Antibody replacements at the surface of a DUF2262 protein

The target is a DUF2262 domain-containing protein from Eubacteriales. The site spans beta strands and neighbouring loops, where hydrophobic and aromatic side chains lie among polar and acidic ones.

Target sequence: MEQFFEHSDLGLGALTFQKGPGTIHCWTGRIADTEILFSIILNTSELQSANLNFIRSVLQNWREYLSKAEHEIQAQIGKSPEKFGLQRAPFPETEIPAEQPQFLFYDETEWGLHFEICTLPVGEPFGLMVEFSGDTPTDVYGLSEAEEIEE

Starting antibody Fv: VH: EVQLVESGGGLVQPGRSLRLSCTASGFHFIFFLKSWVRQAPGKGLEWVAEILSLKSISHTEYAESVKGRFTISRDDSKSIVYLQMNSLRTEDTALYYCTRNLWMISTSLDRILYGMDVWGKGTTVTVSS VL: DIQMTQSPSSVSASVGDRVTITCRASQSIDDDLNWYQQKPGKAPKLLIYAASRLHSGVPSRFSGSGSGTDFTLTISSLQPEDFASYFCQQTYSNILTFGGGTKVEME

Here is the predicted structure of the unmutated complex.
């Protein structure tokens, strides 16, 4: 259940294990010289089953992927503000309302950036997700708390 | 806004089958387990089954009382979860709720978030001869 | 399966009372315990997760405590809308289980 992996063997630094639902295994590490976390999510205990070459490539270029995510957030808010719970698009170049990113790797080259802090209506309290396929952002959405069922 | 809507309940004889559907709207499917929880008239809550799919990563689990008779599944192209109920028994009579359960790592909480925060209104299954 | 035993099965109380409900697990579940409120004819609502953390929008009169096998839900000053049934749930195992419930009724 609790396992530790050695540094440098995988080029990912220190990883800590967390159990997910059922057979899902989650390993969390930190991007070197940052406070940014990443997690690898697998349906097996074997880290070697992950696309480690791709994961390392993304992490080595993390600044570029953050920039892509932030640009995509701005573009989608500008294009469809109602999707994010806004009545109107904010002024151009308004600060990105999403902070505290973490990288989530869950399927080959399908992955995402989760911003745990987001002040958009759709981002409270669970934040905002930017999904990627390879190096391309494919969707932006909030992990908002659901509306209660009413009578 | 996020909603879960169940359908497919009804009155059936023992030994027959029903398929329940749970349609989700207003949120992405990827970080939520979907679960079925049932409540017999005047009784407590019983977890029945759950499903999580993260692309090629999948997970299903069943309560012992339904294992081998019920199957939970999802339509990958839609936000729909199914509960196929075979070989129904009178003790399967209940209001069946669809619910979601958040699973994610939170650095601010230093733990995985885990709670059934959205429930549908339920669909009634009555198994009577 | 991990069995969850709630007590009492029912309690009669008045507005303003302090109500305490307990839940005991058949084995240690760390703090992987949730509390739900269910009013008649309605779906349950999440109150507390991780034994002690209030879900969004839950009034501060609700509190949870405990770890391991023994857990407590406390309503510090019962309000009219708090008459309901309350269920604990463990999330430690892949097989989720609820307690039998506690009905809080008006005296």
């Amino acid at each position: 259940m609790e396992q530790f992996f050695e540094h440098s063997d995988l080029g990912l630094g220190a990883l800590t294990f967390q159990k997910g639902p059922g057979t899902i295994h989650c390993w969390t590490g930190r991007i070197a010289d940052t406070e940014i976390l990443f997690s690898i999510i697998l349906n097996t205990s074997e880290l070697q089953s992950a696309n480690l070459n791709f994961i390392r490539s993304v992490l080595q270029n993390w600044r570029e992927y953050l920039s892509k995510a932030e640009h995509e957030i701005q573009a989608q808010i500008g294009k469809s503000p109602e999707k994010f719970g806004l009545q109107r698009a904010p002024f151009p170049e308004t600060e990105i309302p999403a902070e505290q990113p973490q990288f989530l790797f869950y399927d080959e080259t399908e992955w995402g950036l989760h911003f745990e802090i987001c002040t958009l209506p759709v981002g409270e309290p669970f934040g905002l997700m930017v999904e990627f396929s390879g190096d391309t952002p494919t969707d932006v959405y909030g992990l908002s708390e659901a509306e209660e069922i009413e009578e | 806004e996020v909603q879960l809507v169940e359908s497919g309940g009804g009155l059936v004889q023992p030994g027959r089958s029903l398929r329940l559907s749970c349609t989700a709207s207003g949120f992405h499917f990827i970080f939520f387990l979907k679960s079925w929880v049932r409540q017999a008239p005047g009784k407590g809550l019983e977890w029945v089954a759950e499903i999580l799919s993260l692309k090629s990563i999948s997970h299903t689990e069943y309560a012992e009382s339904v294992k081998g008779r019920f199957t939970i599944s999802r339509d990958d192209s839609k936000s729909i979860v199914y509960l196929q109920m075979n070989s129904l028994r009178t003790e399967d009579t209940a209001l069946y709720y669809c619910t979601r359960n958040l699973w994610m790592i939170s650095t601010s909480l230093d733990r995985i978030l885990y709670g059934m925060d959205v429930w549908g209104k339920g669909t009634t299954v009555t198994v009577s001869s | 399966d991990i069995q969850m035993t709630q007590s009492p099965s029912s309690v009669s109380a008045s507005v303003g009372d302090r109500v305490t409900i307990t839940c005991r697990a058949s084995q240690s579940i760390d703090d992987d315990l949730n509390w739900y409120q269910q009013k008649p004819g309605k779906a349950p609502k999440l109150l507390i997760y991780a034994a002690s953390r209030l879900h969004s929008g839950v009034p501060s009169r609700f509190s949870g405590s405990g770890s391991g096998t023994d857990f407590t839900l406390t309503i510090s000053s019962l309000q009219p809308e708090d008459f309901a049934s309350y269920f604990c749930q463990q999330t430690y195992s892949n097989i989720l289980t609820f307690g039998g419930g506690t009905k809080v009724e008006m005296e």

All structures are predicted, and every change in binding comes from a computational assessment of those structures, not from measurement. Residues are numbered sequentially along each chain, without an antibody numbering scheme.

At the start, CDR-H1 lies against target Leu104, Tyr106 and Met129, and CDR-H2 against target Ile24, Ile41 and Asp107. CDR-H3 reaches across target Pro21, Glu116 and Phe126, while the light chain touches target Lys19, Gly22 and Glu145.

Round 1. Heavy-chain I105T is predicted to be neutral, so the starting design remains the running best. In CDR-H3, threonine rests on target Cys26 and keeps the backbone hydrogen bond to target Gln102, just as isoleucine does. Both are beta-branched, and the smaller, more polar residue appears sufficient for these contacts.

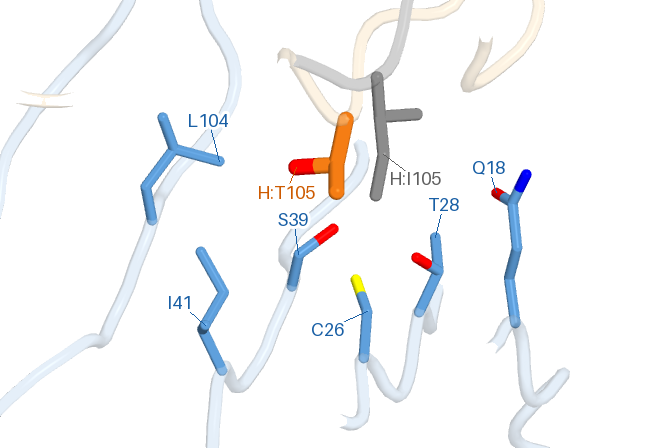
Heavy-chain I105T, with the old side chain in gray, the new one in orange, and target residues including Cys26, Ile41 and Leu104 in blue. Each close-up shows one of several predicted models, with close polar atoms joined by dashes; the description keeps to bonds found in a majority of the models.

Round 2. Heavy-chain S56H and I105Y together come out behind in the prediction and are dropped. Ser56 in CDR-H2 hydrogen-bonds to target Asp107 through both backbone and side chain, whereas histidine only leans against it. Heavy-chain Tyr105 keeps the backbone bond to target Gln102 but packs against Gln18 instead of Cys26. Either the lost hydrogen bonds or the bulk of the tyrosine could be responsible.

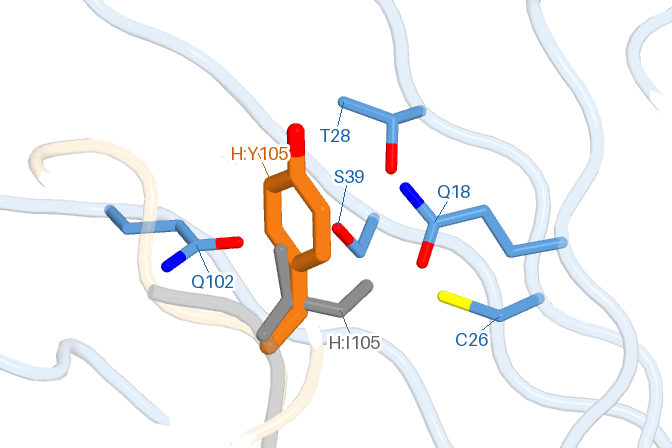
Heavy-chain I105Y beside target Gln18, Cys26 and Gln102.

Round 3. Heavy-chain I57L and L102F are predicted to strengthen binding greatly, and both enter the running best. In CDR-H2, Ile57 touches target Ile24, Ile41, Leu42, Asn43 and Tyr106, while leucine confines itself to Ile41 and Leu42. In CDR-H3, Phe102 meets target Phe126 as leucine did, now pairing two aromatic rings. CDR-H1 also adjusts: its Phe29 gains target Met129 and Leu143, and its Ile30 gains target Ile41, though its Phe31 leaves Met129. Better hydrophobic fit is a plausible cause, but the gain cannot be assigned to either replacement alone.

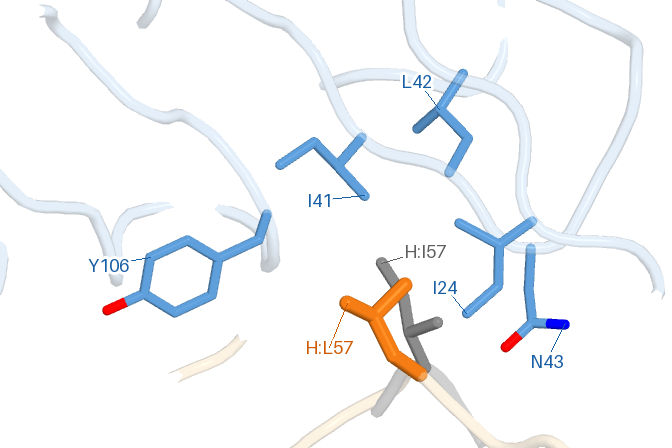
Heavy-chain I57L among target Ile24, Ile41, Leu42, Asn43 and Tyr106.

Round 4. Heavy-chain F32W and D110Y leave predicted binding about the same and are not kept. Phe32 in CDR-H1 lies against target Phe126 and Leu143, but the larger tryptophan finds no stable contact. Asp110 in CDR-H3 only grazes target Thr16 and Gln18, whereas tyrosine settles against target Leu37. The added packing may offset the loss.

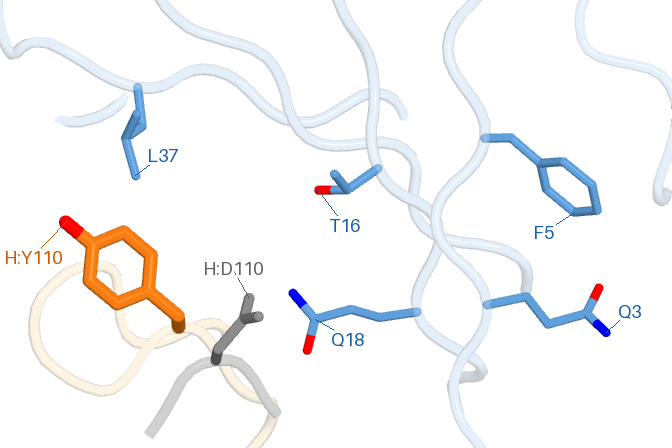
Heavy-chain D110Y with target Thr16, Gln18 and Leu37.

Round 5. Heavy-chain L57H is predicted to be deleterious, and leucine stays. Histidine gives up the packing against target Ile41 and Leu42 for hydrogen bonds to target Asn43 and the Tyr106 backbone. Elsewhere, CDR-H1 loses some hydrophobic contacts while CDR-H3 gains others. This single replacement suggests that new polar bonds do not make up for leaving the hydrophobic patch.

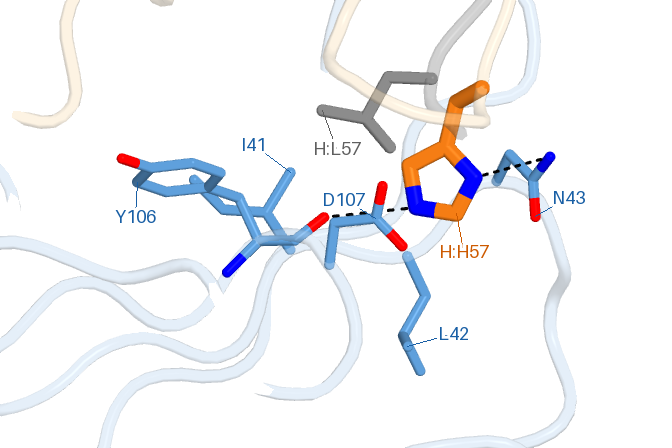
Heavy-chain L57H near target Ile41, Leu42, Asn43 and Tyr106.

Round 6. With heavy-chain F32I and H59Q, the design comes out level in the prediction, and the running best is unchanged. Heavy-chain Ile32 loses the phenylalanine's contacts with target Phe126 and Leu143. In CDR-H2, Gln59 touches target Gly22 where histidine touched Pro21. The antibody shifts, bringing heavy-chain Ile30 onto target Met129 and Leu143. Together with round 4, this suggests that the contacts of heavy-chain Phe32 are dispensable.

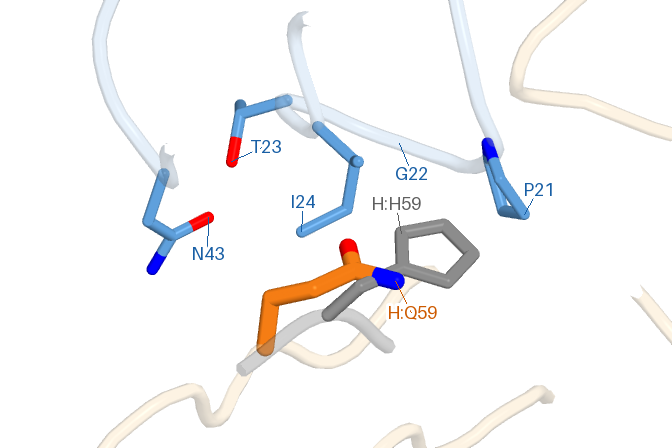
Heavy-chain H59Q beside target Pro21, Gly22 and Thr23.

Round 7. Heavy-chain K55M and D110Q are predicted to be neutral, and neither is carried forward. Met55 in CDR-H2 keeps the lysine's packing against target Asp107 and Glu110 and adds Tyr106. Heavy-chain Gln110, like the aspartate, only brushes target Gln18. Despite its acidic neighbours on the target, heavy-chain position 55 appears not to need a positive charge.

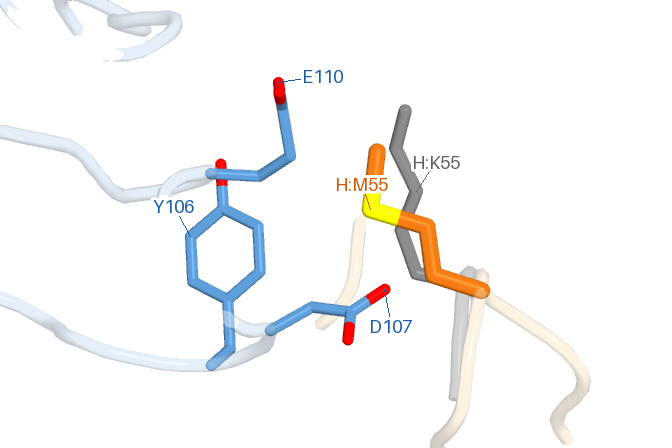
Heavy-chain K55M with target Tyr106, Asp107 and Glu110.

Round 8. Heavy-chain F31I and D110L are predicted to weaken binding and are discarded. The ring of Phe31 in CDR-H1 covers target Ile41 and Leu104, whereas the shorter isoleucine scarcely reaches target Leu143. Heavy-chain Leu110 stays at the margin of the interface. Other replacements at that position appeared in neutral pairs, so loss of the ring is the likelier cause, although it is not tested alone.

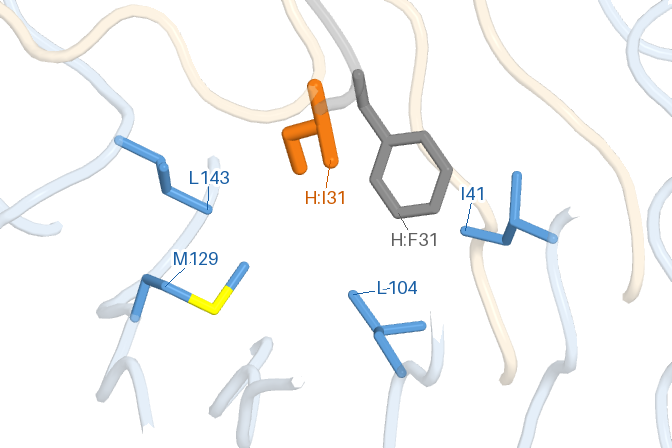
Heavy-chain F31I among target Ile41, Leu104, Met129 and Leu143.

Round 9. Heavy-chain L54F and T107S come out ahead in the prediction and join the running best. Phe54 in CDR-H2 keeps the leucine's contact with target Tyr106 and makes it an aromatic pair. Ser107 in CDR-H3 stays against target Leu37 and hydrogen-bonds to target Glu116 through backbone and side chain, bonds that threonine made at the start but had since lost. Heavy-chain Ser56 also gains hydrogen bonds to target Tyr106 and Asp107. Ring packing and a closer polar fit may both contribute.

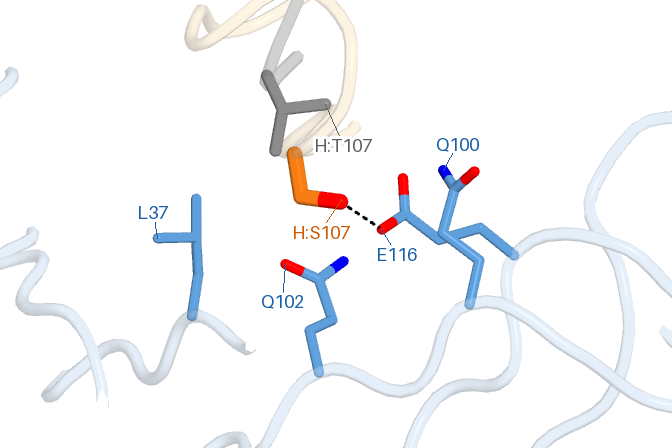
Heavy-chain T107S near target Leu37, Gln100, Gln102 and Glu116.

Round 10. Heavy-chain R111L and I112Y are predicted to be strongly deleterious, and the running best stands. Ile112 in CDR-H3 holds target Gln18 through packing and a backbone hydrogen bond, but tyrosine makes no lasting contact. Heavy-chain Leu111 takes over those interactions, where arginine had hardly touched the target. The antibody moves, separating heavy-chain Phe31 from target Ile41 and heavy-chain Met104 from target Phe126. The pair seems to rearrange the loop at a cost to the wider interface.

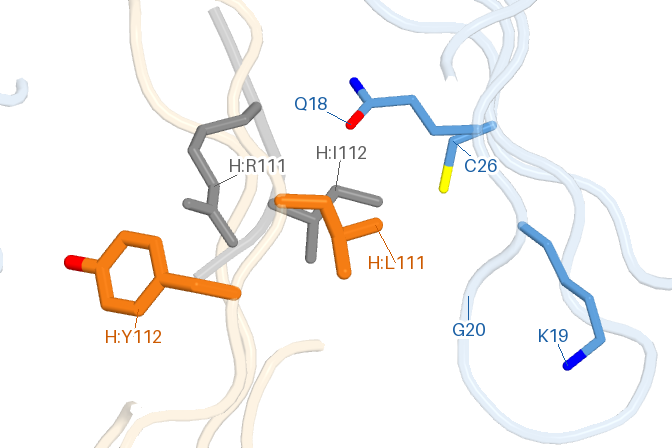
Heavy-chain R111L and I112Y with target Gln18, Lys19, Gly20 and Cys26.

Round 11. Heavy-chain F29I and S58Y make little difference to predicted binding and are set aside. Phe29 in CDR-H1 contacts target His114, Met129, Tyr141 and Leu143, of which isoleucine retains only Tyr141. Heavy-chain Phe31 picks up target His114 and Leu143, which may compensate. In CDR-H2, Tyr58 keeps the serine's bond to target Asn43, which is made through the backbone and so need not depend on the side chain.

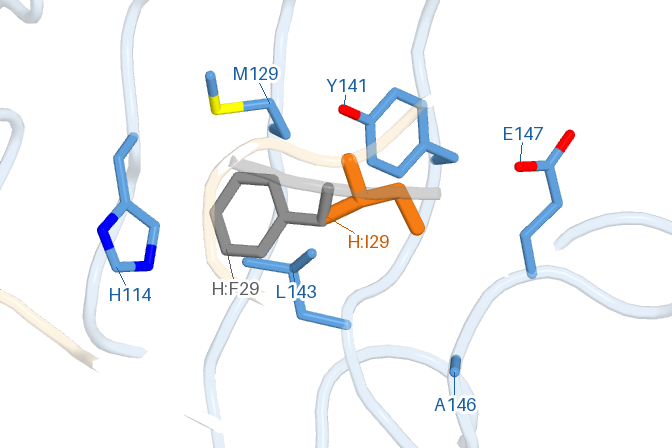
Heavy-chain F29I among target His114, Met129, Tyr141 and Leu143.

Round 12. Heavy-chain L57G with light-chain Y92N falls behind in the prediction, and neither is retained. Glycine has no side chain to lay against target Ile41 and Leu42. The antibody repositions, and heavy-chain Phe54 and Lys55 leave target Tyr106. Light-chain position 92, in CDR-L3, only skims target Met1 before and after, so the missing leucine is the more probable explanation.

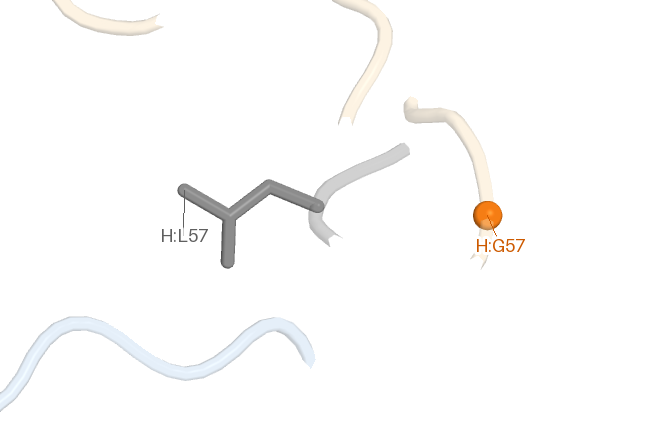
Heavy-chain L57G, with the earlier antibody superimposed on the new pose.

Round 13. For heavy-chain S56F and L57D, the prediction is neutral, leaving the running best as it is. Heavy-chain Asp57 leaves target Ile41 and Leu42 and hydrogen-bonds to Asn43. As the pose changes, heavy-chain Phe56 gives up the serine's bonds to target Tyr106 and Asp107 and lies against target Ile24, Ile41 and Asn43. The ring may take over the leucine's hydrophobic role, which would explain why losing leucine is tolerated here but not in rounds 5 and 12.

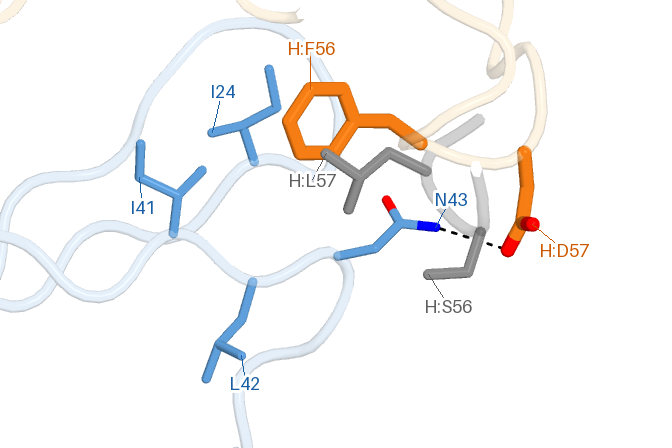
Heavy-chain S56F and L57D beside target Ile24, Ile41, Leu42 and Asn43, with the earlier antibody superimposed on the new pose.

Round 14. Heavy-chain G115F is predicted to be beneficial and becomes part of the running best. Gly115 in CDR-H3 has no stable contact with the target, whereas phenylalanine reaches target Phe126. Meanwhile heavy-chain Phe31 gains target His114, Met129 and Tyr141, as heavy-chain Phe29 withdraws from Met129 and Leu143. The gain belongs to this one replacement and probably reflects added aromatic packing, perhaps helped by the CDR-H1 adjustment.

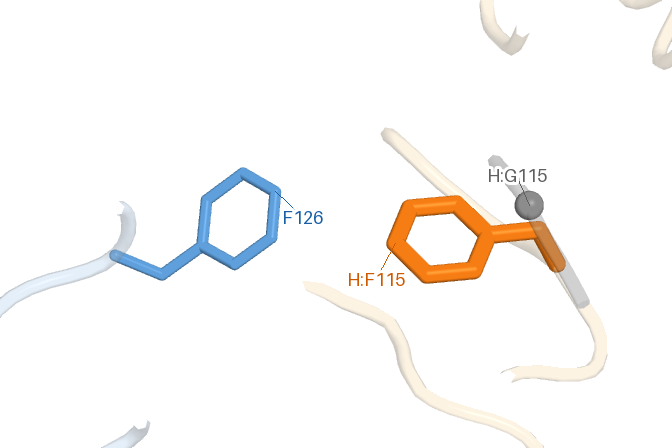
Heavy-chain G115F beside target Phe126.

The best design overall is that of round 14, which carries heavy-chain L54F, I57L, L102F, T107S and G115F. It comes out far ahead of the start in the prediction, and its interface is modelled with confidence.

Final sequence: VH: EVQLVESGGGLVQPGRSLRLSCTASGFHFIFFLKSWVRQAPGKGLEWVAEILSFKSLSHTEYAESVKGRFTISRDDSKSIVYLQMNSLRTEDTALYYCTRNFWMISSSLDRILYFMDVWGKGTTVTVSS VL: DIQMTQSPSSVSASVGDRVTITCRASQSIDDDLNWYQQKPGKAPKLLIYAASRLHSGVPSRFSGSGSGTDFTLTISSLQPEDFASYFCQQTYSNILTFGGGTKVEME

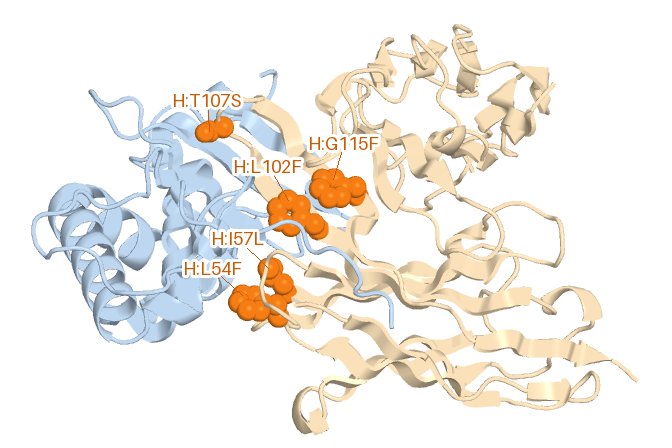
The whole final complex, with the target in pale blue, the antibody in pale orange, and side chains that differ from the start as orange spheres.

Against this target, the predictions favor hydrophobic and aromatic packing from all three heavy-chain loops. Target Phe126 is met by phenylalanines at heavy-chain positions 102 and 115, with the benefit isolated only for 115. Target Ile41 and Leu42 suit leucine at heavy-chain position 57, though phenylalanine at 56 may stand in. A large ring at heavy-chain position 31 appears to suit the surface around target Leu104 and Met129. Heavy-chain Phe54 against target Tyr106 is favored jointly with heavy-chain Ser107.

Around this packing, the predictions favor small hydrogen-bonding residues: heavy-chain Ser56 at target Asp107, and heavy-chain Ser107 at target Gln100 and Glu116. Heavy-chain positions 29, 32, 55, 58, 59 and 110 accept some paired replacements without predicted gain, and 105 accepts threonine. The predictions disfavor histidine or glycine at heavy-chain position 57 with no hydrophobic substitute nearby. They also disfavor the heavy-chain pairs F31I with D110L, S56H with I105Y and, most strongly, R111L with I112Y, which rearranges CDR-H3 at target Gln18.